# Tuning a nanobody against a PriB/PriC domain protein

The target is a primosomal replication protein PriB/PriC domain protein from Alteromonadales, possibly just one domain of it: MTKTQCQQMIDAYFQAELDVLDGKQTTINGKTMTTEDLAEIRAGRLEWERRINAFSRPQGGIKLASFN

The binder is a nanobody, which starts as: QVQLVESGGGLVQPGGSLRLSCVASGFTGDPFSSWYMGWFRQAPGKEREGLSRISGVGPSITSYSDSVKGRFTISRDNAKNTVYLQMNSLKPEDTAVYYCARLTRFSLSESDVDYWGQGTQVTVSS

Backbone model:
Amino acid sequence: MTKTQCQQMIDAYFQAELDVLDGKQTTINGKTMTTEDLAEIRAGRLEWERRINAFSRPQGGIKLASFN
Amino acid sequence: QVQLVESGGGLVQPGGSLRLSCVASGFTGDPFSSWYMGWFRQAPGKEREGLSRISGVGPSITSYSDSVKGRFTISRDNAKNTVYLQMNSLKPEDTAVYYCARLTRFSLSESDVDYWGQGTQVTVSS
């Protein structure tokens, strides 16, 4: 999975949250999402944000920490 | 070059159902499974409108316009490079040319489309 694909999922979850708040029919894995599901939608976005951060880890360990 | 080919259109009575297919080919480095995909339609004398969109990798996220919600379902089969639109409870107002599209952003705006299919005609008439 590429960094670009992770960003695409972050964007899709963000738009899903906006669509639910706007009253549009929105599903995640076939489940219709309502305003009661906003915490679940945000959690999905944060999961993908965590995945994208793995691409930013320095090569060779904690070189940035030792640089500081 | 990306190519999108729709099929499954035709004549159907009000209240009927159709399933549209859109087969993709001509990949540009990213696999089909990563693409945002959508369906649009254009009725005679009207502007093209976005109907539905589906996300790529990860959990499947879909959204529907108010005009089709509860009646249409978008899905994909990444093994076949195909996106579907299941259309139920069809009305005469659904008569249009239906287009498959690849989206550059996860939206229902045609300004976010980089590749269009050729279109398939759907006619709902008694």

The site combines a helical face of the target, including Q5, Q8, M9, A12, Y13, Q15, D19 and W48, with a strand running from Q25 to I28 and the loop residue N29. Numbering is sequential along each chain, rather than by an antibody scheme. From here on, residues belong to the binder unless marked as the target's.

In the starting design, S60, T62 and Y64 pair backbone to backbone with target N29, T27 and Q25. Y36 in CDR1, V57, P59 and I61 in CDR2, and F106 in CDR3 rest against the helices, while R53 forms a salt bridge with target D19.

Each trial alters the parent sequence, meaning the best design so far. Every structure and every effect on binding comes from computation, not experiment.

## Trial 1

Y36→R + I61→L would impair recognition of the target. True? True, by the prediction, so the parent sequence stays.

Y36 lies against target Q8 and hydrogen-bonds to its backbone, while I61 nestles among target A12, Y13 and I28. The variant cannot be placed reliably, so what becomes of those contacts is unknown.

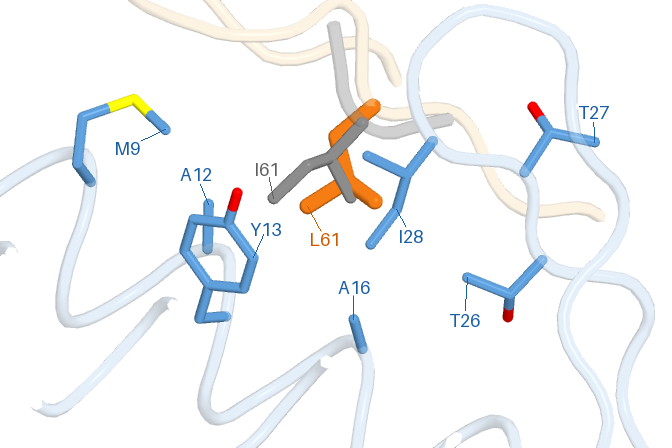
I61→L near target A12, Y13 and I28, with the old side chain gray, the new one orange and target residues blue. Throughout, dashed lines are the polar contacts of just the one model drawn; the discussion ignores those that don't recur across predictions.

## Trial 2

Would P31→T + S55→N + G58→A be a step backward? Yes, predicted binding worsens.

P31 has no lasting contact, and S55 and G58 only graze target A12 and W48, respectively. Replacing proline and glycine may change the loops' preferred shapes, but there is no dependable model of this complex to check.

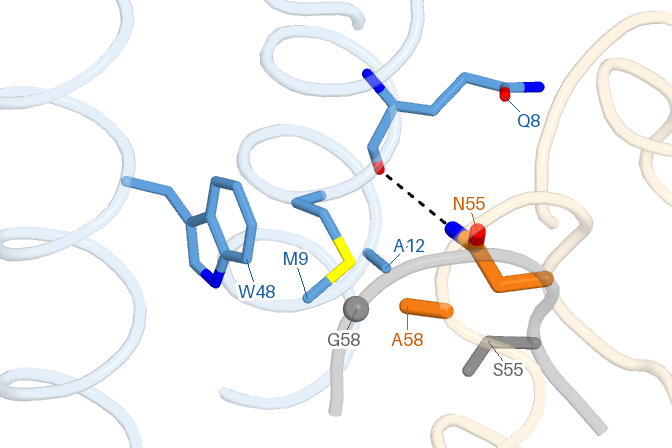
S55→N + G58→A beside target Q8, M9, A12 and W48.

## Trial 3

Weaker or stronger: the binder with V57→L + S60→D + T62→N + F106→V? Weaker, in the calculation.

In the parent sequence, V57 covers target M1, Q5 and M9, S60 and T62 bond to target N29 and T27, and F106 meets target A12 and Q15. The variant's placement is uncertain, and any of these patches could be responsible.

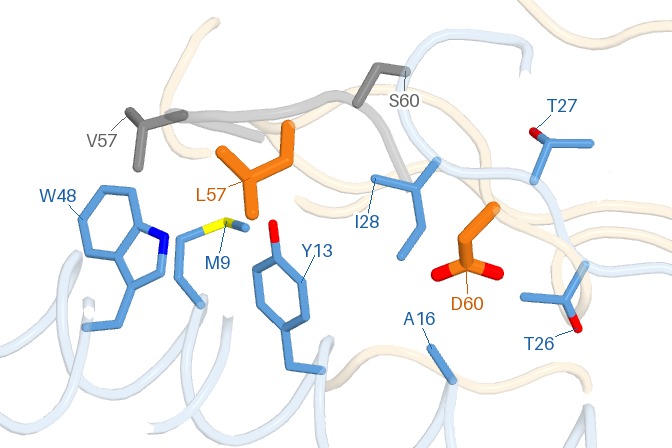
V57→L + S60→D, overlaid on the earlier design's pose, with target M9, Y13, I28 and W48.

## Trial 4

F32→G + S34→N would impair recognition. True? Not true; modelled recognition improves greatly, and this becomes the parent sequence.

The contacts do not explain the gain. Position 32 has no consistent partner before or after, and N34 brushes target Q5 and Q8 just as serine does.

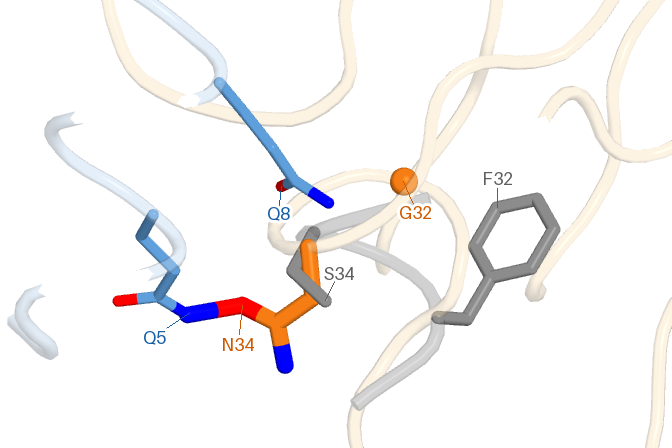
S34→N + F32→G with target Q5 and Q8.

## Trial 5

Would V57→I + S60→G set this binder back? Yes, binding is predicted to worsen.

V57 sits against target Q5 and M9, whereas I57 only skims that glutamine. G60 keeps the backbone pairing with target N29 but drops a further hydrogen bond to it, and P59 leaves target W48. The loop seems to sit less snugly.

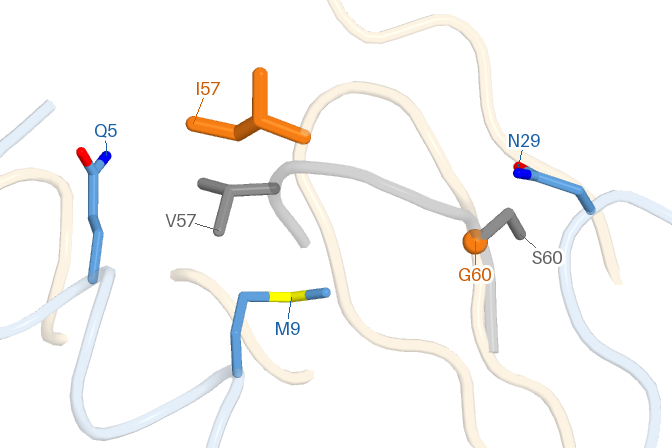
S60→G + V57→I near target Q5, M9 and N29.

## Trial 6

Weaker or stronger with G56→H + V57→H + G58→P + S60→I? Stronger, as computed, and all four substitutions carry forward.

H57 trades valine's contacts with target Q5 and M9 for target M1 and W48. H56 finds no steady partner, P58 remains peripheral, and I60 keeps only the backbone pairing with target N29. The unchanged P59 shifts from target W48 onto target M9, Y13 and I28, suggesting that the reshaped loop covers this hydrophobic patch better.

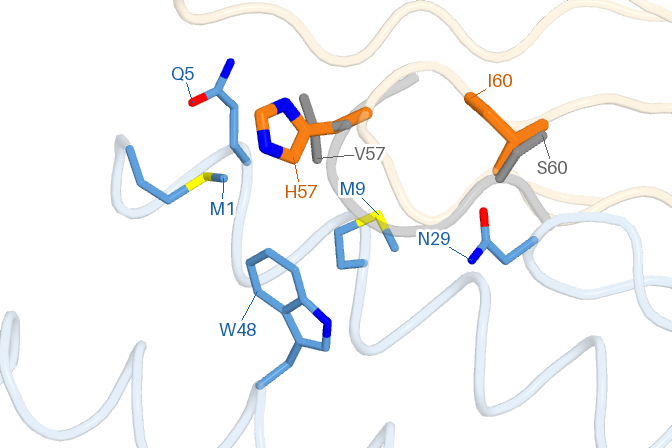
V57→H + S60→I with target M1, Q5, M9, N29 and W48.

## Trial 7

S55→N + H57→V would impair recognition. True? True, and the predicted loss is large.

V57 gives up histidine's packing against target M1 and W48, and both new residues merely graze target M9. P59 also slips off target I28 and N29. I60 gains a hydrogen bond to target N29, apparently too little to compensate.

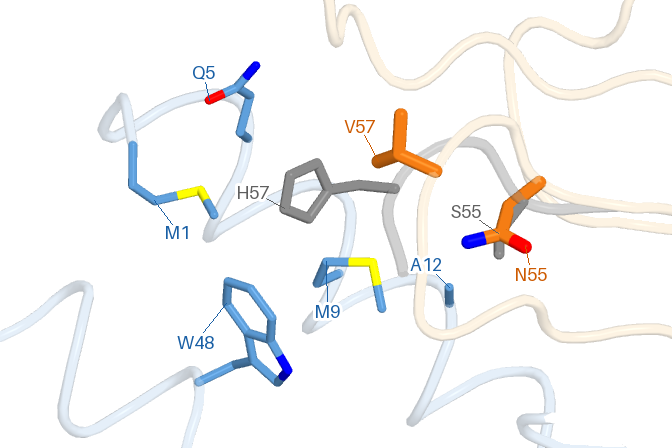
H57→V + S55→N near target M1, M9, A12 and W48.

## Trial 8

Would I60→L + I61→L be a step backward? Yes, computed binding worsens sharply.

Both leucines keep their predecessors' partners. However, P59 loses target M9 and Y13, and K69 loses a hydrogen bond to the backbone of target G23. Leucine matches isoleucine in size but branches farther from the backbone, which may be enough to disturb neighboring contacts.

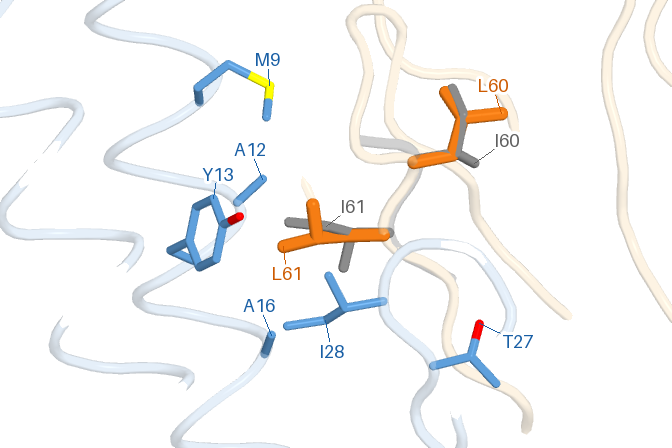
I61→L + I60→L with target M9, A12, Y13 and I28.

## Trial 9

Weaker or stronger: the binder with G32→Y + I61→F? Much weaker, the model says.

Y32 loses glycine's faint contact with target T2, T4 and Q5. F61 additionally reaches target A16, and I60 gains a bond to target N29, but H57, P59 and K69 let go of target M1, Y13 and G23, respectively. The larger ring at 61 may fit only by displacing its surroundings.

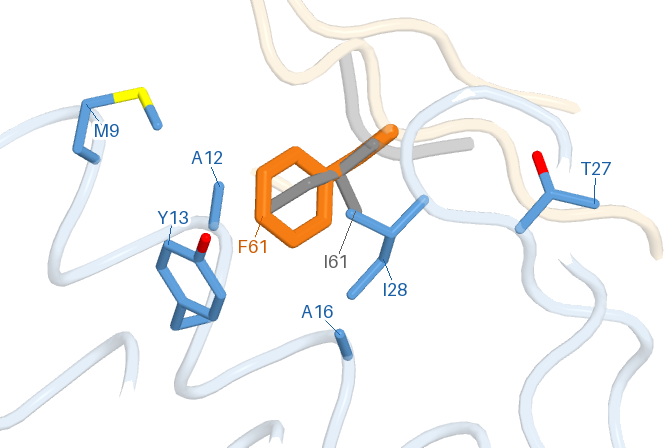
I61→F among target A12, Y13, A16 and I28.

## Trial 10

H57→V + F106→W would impair recognition. True? True; it is predicted to suffer badly.

V57 retains target M1 and W48 and adds target M9, while W106 covers target A12 and Q15 as phenylalanine does. These contacts offer no clear reason for the drop.

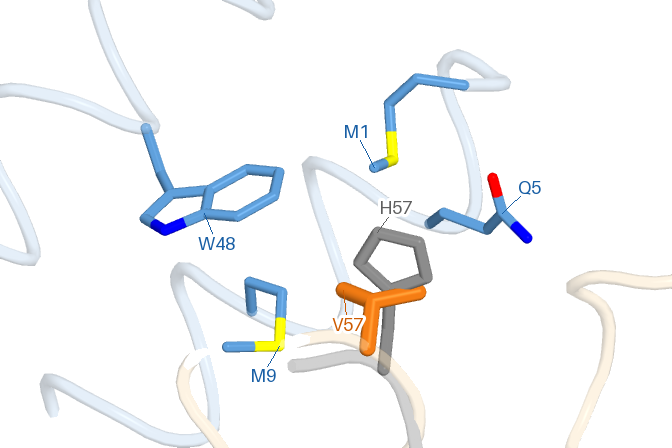
H57→V beside target M1, Q5, M9 and W48.

## Trial 11

Would H57→V + P58→A + I60→S be a step backward? Yes, a long one for predicted binding.

Position 57 exchanges target M1 for target M9, while 58 and 60 keep their partners. I61 picks up target M9, and K69 loses its bond to target G23. Removing proline may loosen the loop, though its effect cannot be separated from the others.

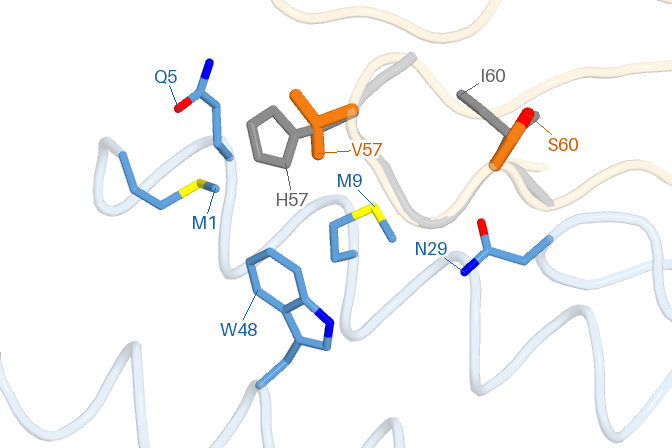
H57→V + I60→S with target M1, M9, N29 and W48.

## Trial 12

Weaker or stronger with G32→F + R53→L + S55→N? Stronger by prediction, making this the new parent sequence.

L53 gives up the salt bridge to target D19, F32 has no stable contact, and N55 lightly touches target M9 and A12. The gains appear elsewhere: N34 hydrogen-bonds to target Q5, while H56 bonds to that residue's backbone and leans on target Q8. A closer fit to this helix may outweigh the lost charge pair.

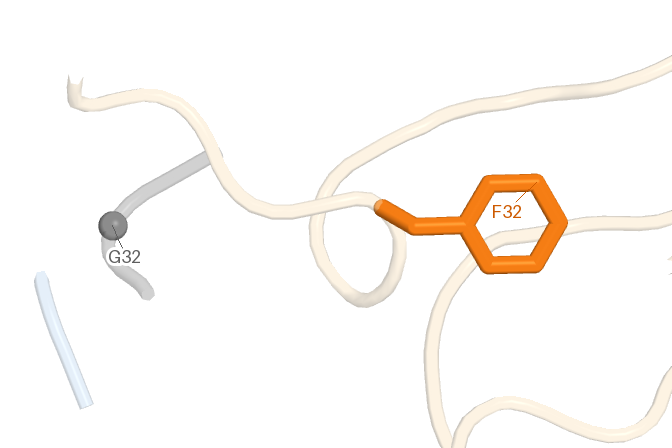
G32→F, with the old binder overlaid on the new pose and no target residue near enough to draw.

## Trial 13

N34→Y + H56→Y + I60→Y + T62→S would impair recognition. True? True, and severely so in the model.

Y34 still touches target Q5 but lacks asparagine's hydrogen bonds to target Q5 and Q8. Y56 loses target M9, and P59 loses target Y13 and N29. Backbone pairing survives at 60 and 62, but threonine's side-chain bond to target T27 goes. Lost polar contacts and added bulk could both contribute.

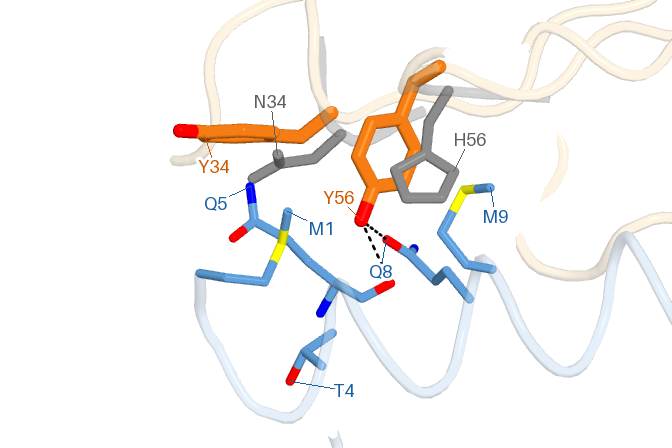
H56→Y + N34→Y near target Q5, Q8 and M9.

## Trial 14

Would I60→S + F106→W set the binder back? Yes, expected binding falls steeply.

S60 adds a hydrogen bond to target N29, W106 stays on target A12 and Q15, and P59 moves from target N29 to I28. Farther away, N34 and H56 lose bonds to target Q8 and Q5, respectively, hinting that the binder sits less well on the helix.

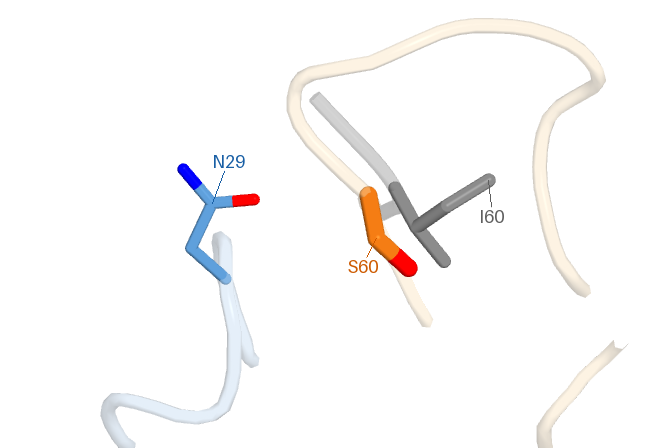
I60→S beside target N29.

## Trial 15

Weaker or stronger: the binder with Y36→A + H56→G? Far weaker, as modelled.

Both rings lie on the helix and hydrogen-bond to its backbone, Y36 at target Q8 and H56 at target Q5. Alanine scarcely reaches target Q8, and glycine makes no lasting contact. Stripping away packing and hydrogen bonds together probably accounts for the loss.

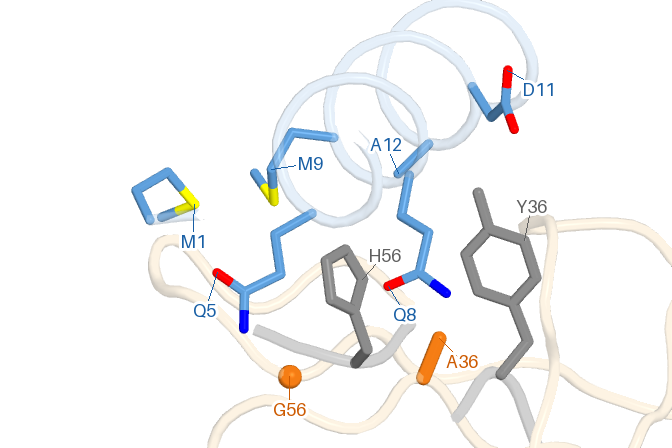
H56→G + Y36→A with target Q5, Q8, M9 and A12.

## Trial 16

S33→N + H57→V would impair recognition. True? Not true; predicted recognition improves, and both substitutions join the parent sequence.

Unlike S33, N33 engages the target, bonding through its backbone to target Q5. H56 also settles onto that glutamine, although N34 stops packing against it and P59 leaves target N29. V57 makes only glancing contacts where histidine rests on target M1, M9 and W48. Since H57→V also appears in losing variants, its effect may depend on the surrounding sequence.

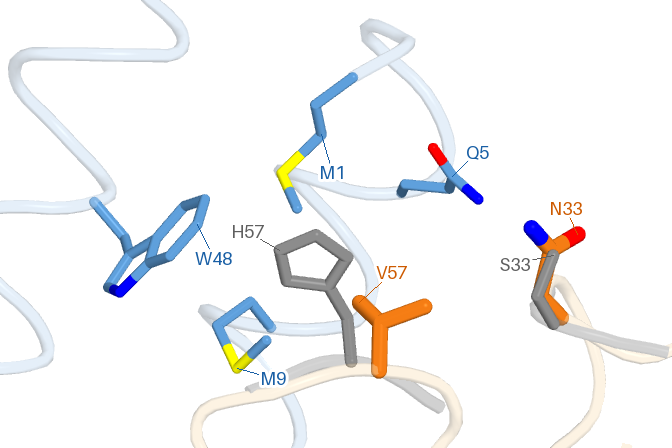
H57→V + S33→N near target M1, Q5, M9 and W48.

## Trial 17

Would T62→Y + F106→Y be a step backward? Yes, computed binding is much worse.

Y62 keeps the backbone pairing with target T27 but replaces threonine's side-chain hydrogen bond with packing. Y106 retains target A12 and Q15. Although P59 regains target N29 and S63 bonds to target T26, the lost bond or the extra hydroxyl at 106 may cost more.

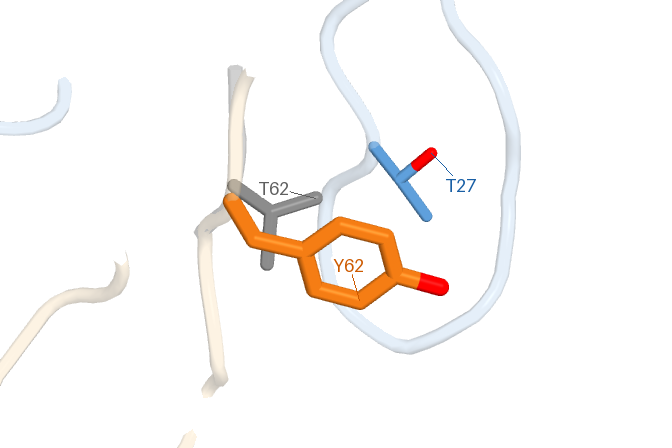
T62→Y beside target T27.

## Trial 18

Weaker or stronger with Y36→L + H56→M + I61→W? Far weaker, by prediction.

No trustworthy arrangement emerges for this variant. Leucine and methionine lack the groups that bond to the backbone of target Q8 and Q5, and tryptophan may be too large for isoleucine's place among target A12, Y13 and I28.

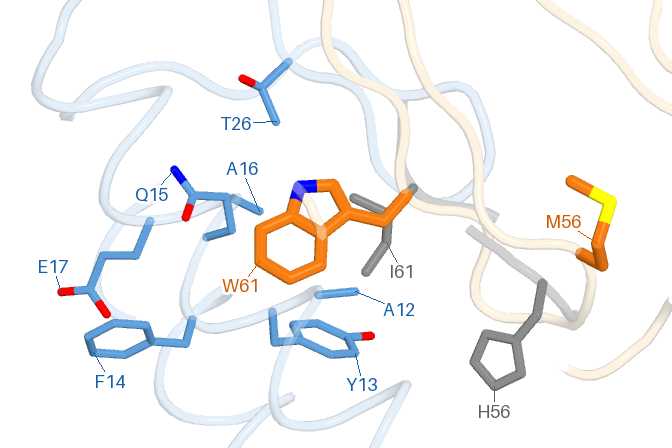
I61→W + H56→M, overlaid on the earlier design's pose, with target A12, Y13, A16 and T26.

## What this target wants

The best design overall comes from trial 16: QVQLVESGGGLVQPGGSLRLSCVASGFTGDPFNNWYMGWFRQAPGKEREGLSLINHVPPIITSYSDSVKGRFTISRDNAKNTVYLQMNSLKPEDTAVYYCARLTRFSLSESDVDYWGQGTQVTVSS

It differs from the start by S33→N + S34→N + R53→L + S55→N + G56→H + G58→P + S60→I, with positions 32 and 57 back at their original residues. Its predicted binding is far better, and its interface is modelled with confidence.

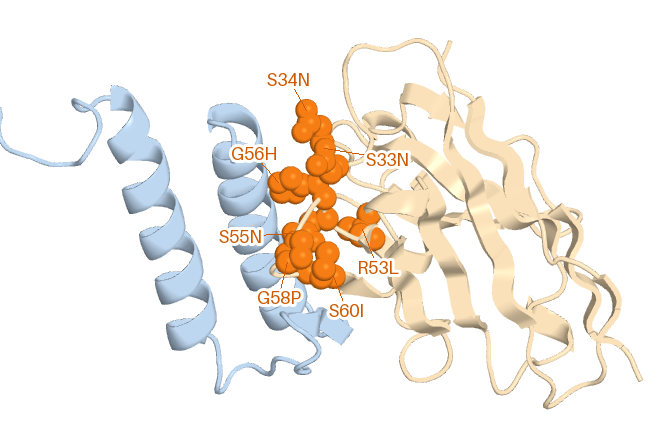
The final complex, with the target pale blue, the binder pale orange and side chains that differ from the start as orange spheres.

The predictions favor a binder that pairs with the target's strand while covering the adjacent helix. Because every trial combines substitutions, the preferences at individual positions remain inferences.

Along the strand, I60, T62 and Y64 pair with target N29, T27 and Q25, supported by framework hydrogen bonds from S63, K69 and G70 to target D19, G23 and Q25. Isoleucine is favored at 60, and threonine at 62, where its hydroxyl adds a bond. The hydrophobic patch around target M9, A12, Y13, I28 and W48 suits compact P59 and I61, with F106 covering target A12 and Q15.

Around target Q5 and Q8, the predictions favor hydrogen-bonding residues: asparagines at 33 and 34, and the polar rings of Y36 and H56. Position 57 can be valine or histidine depending on context, and the salt bridge from 53 appears dispensable.

The changes to avoid are those seen only in variants with worse predicted binding, notably leucine or aromatic rings at 61, valine or larger rings at 106, and replacements for Y36, H56 or T62.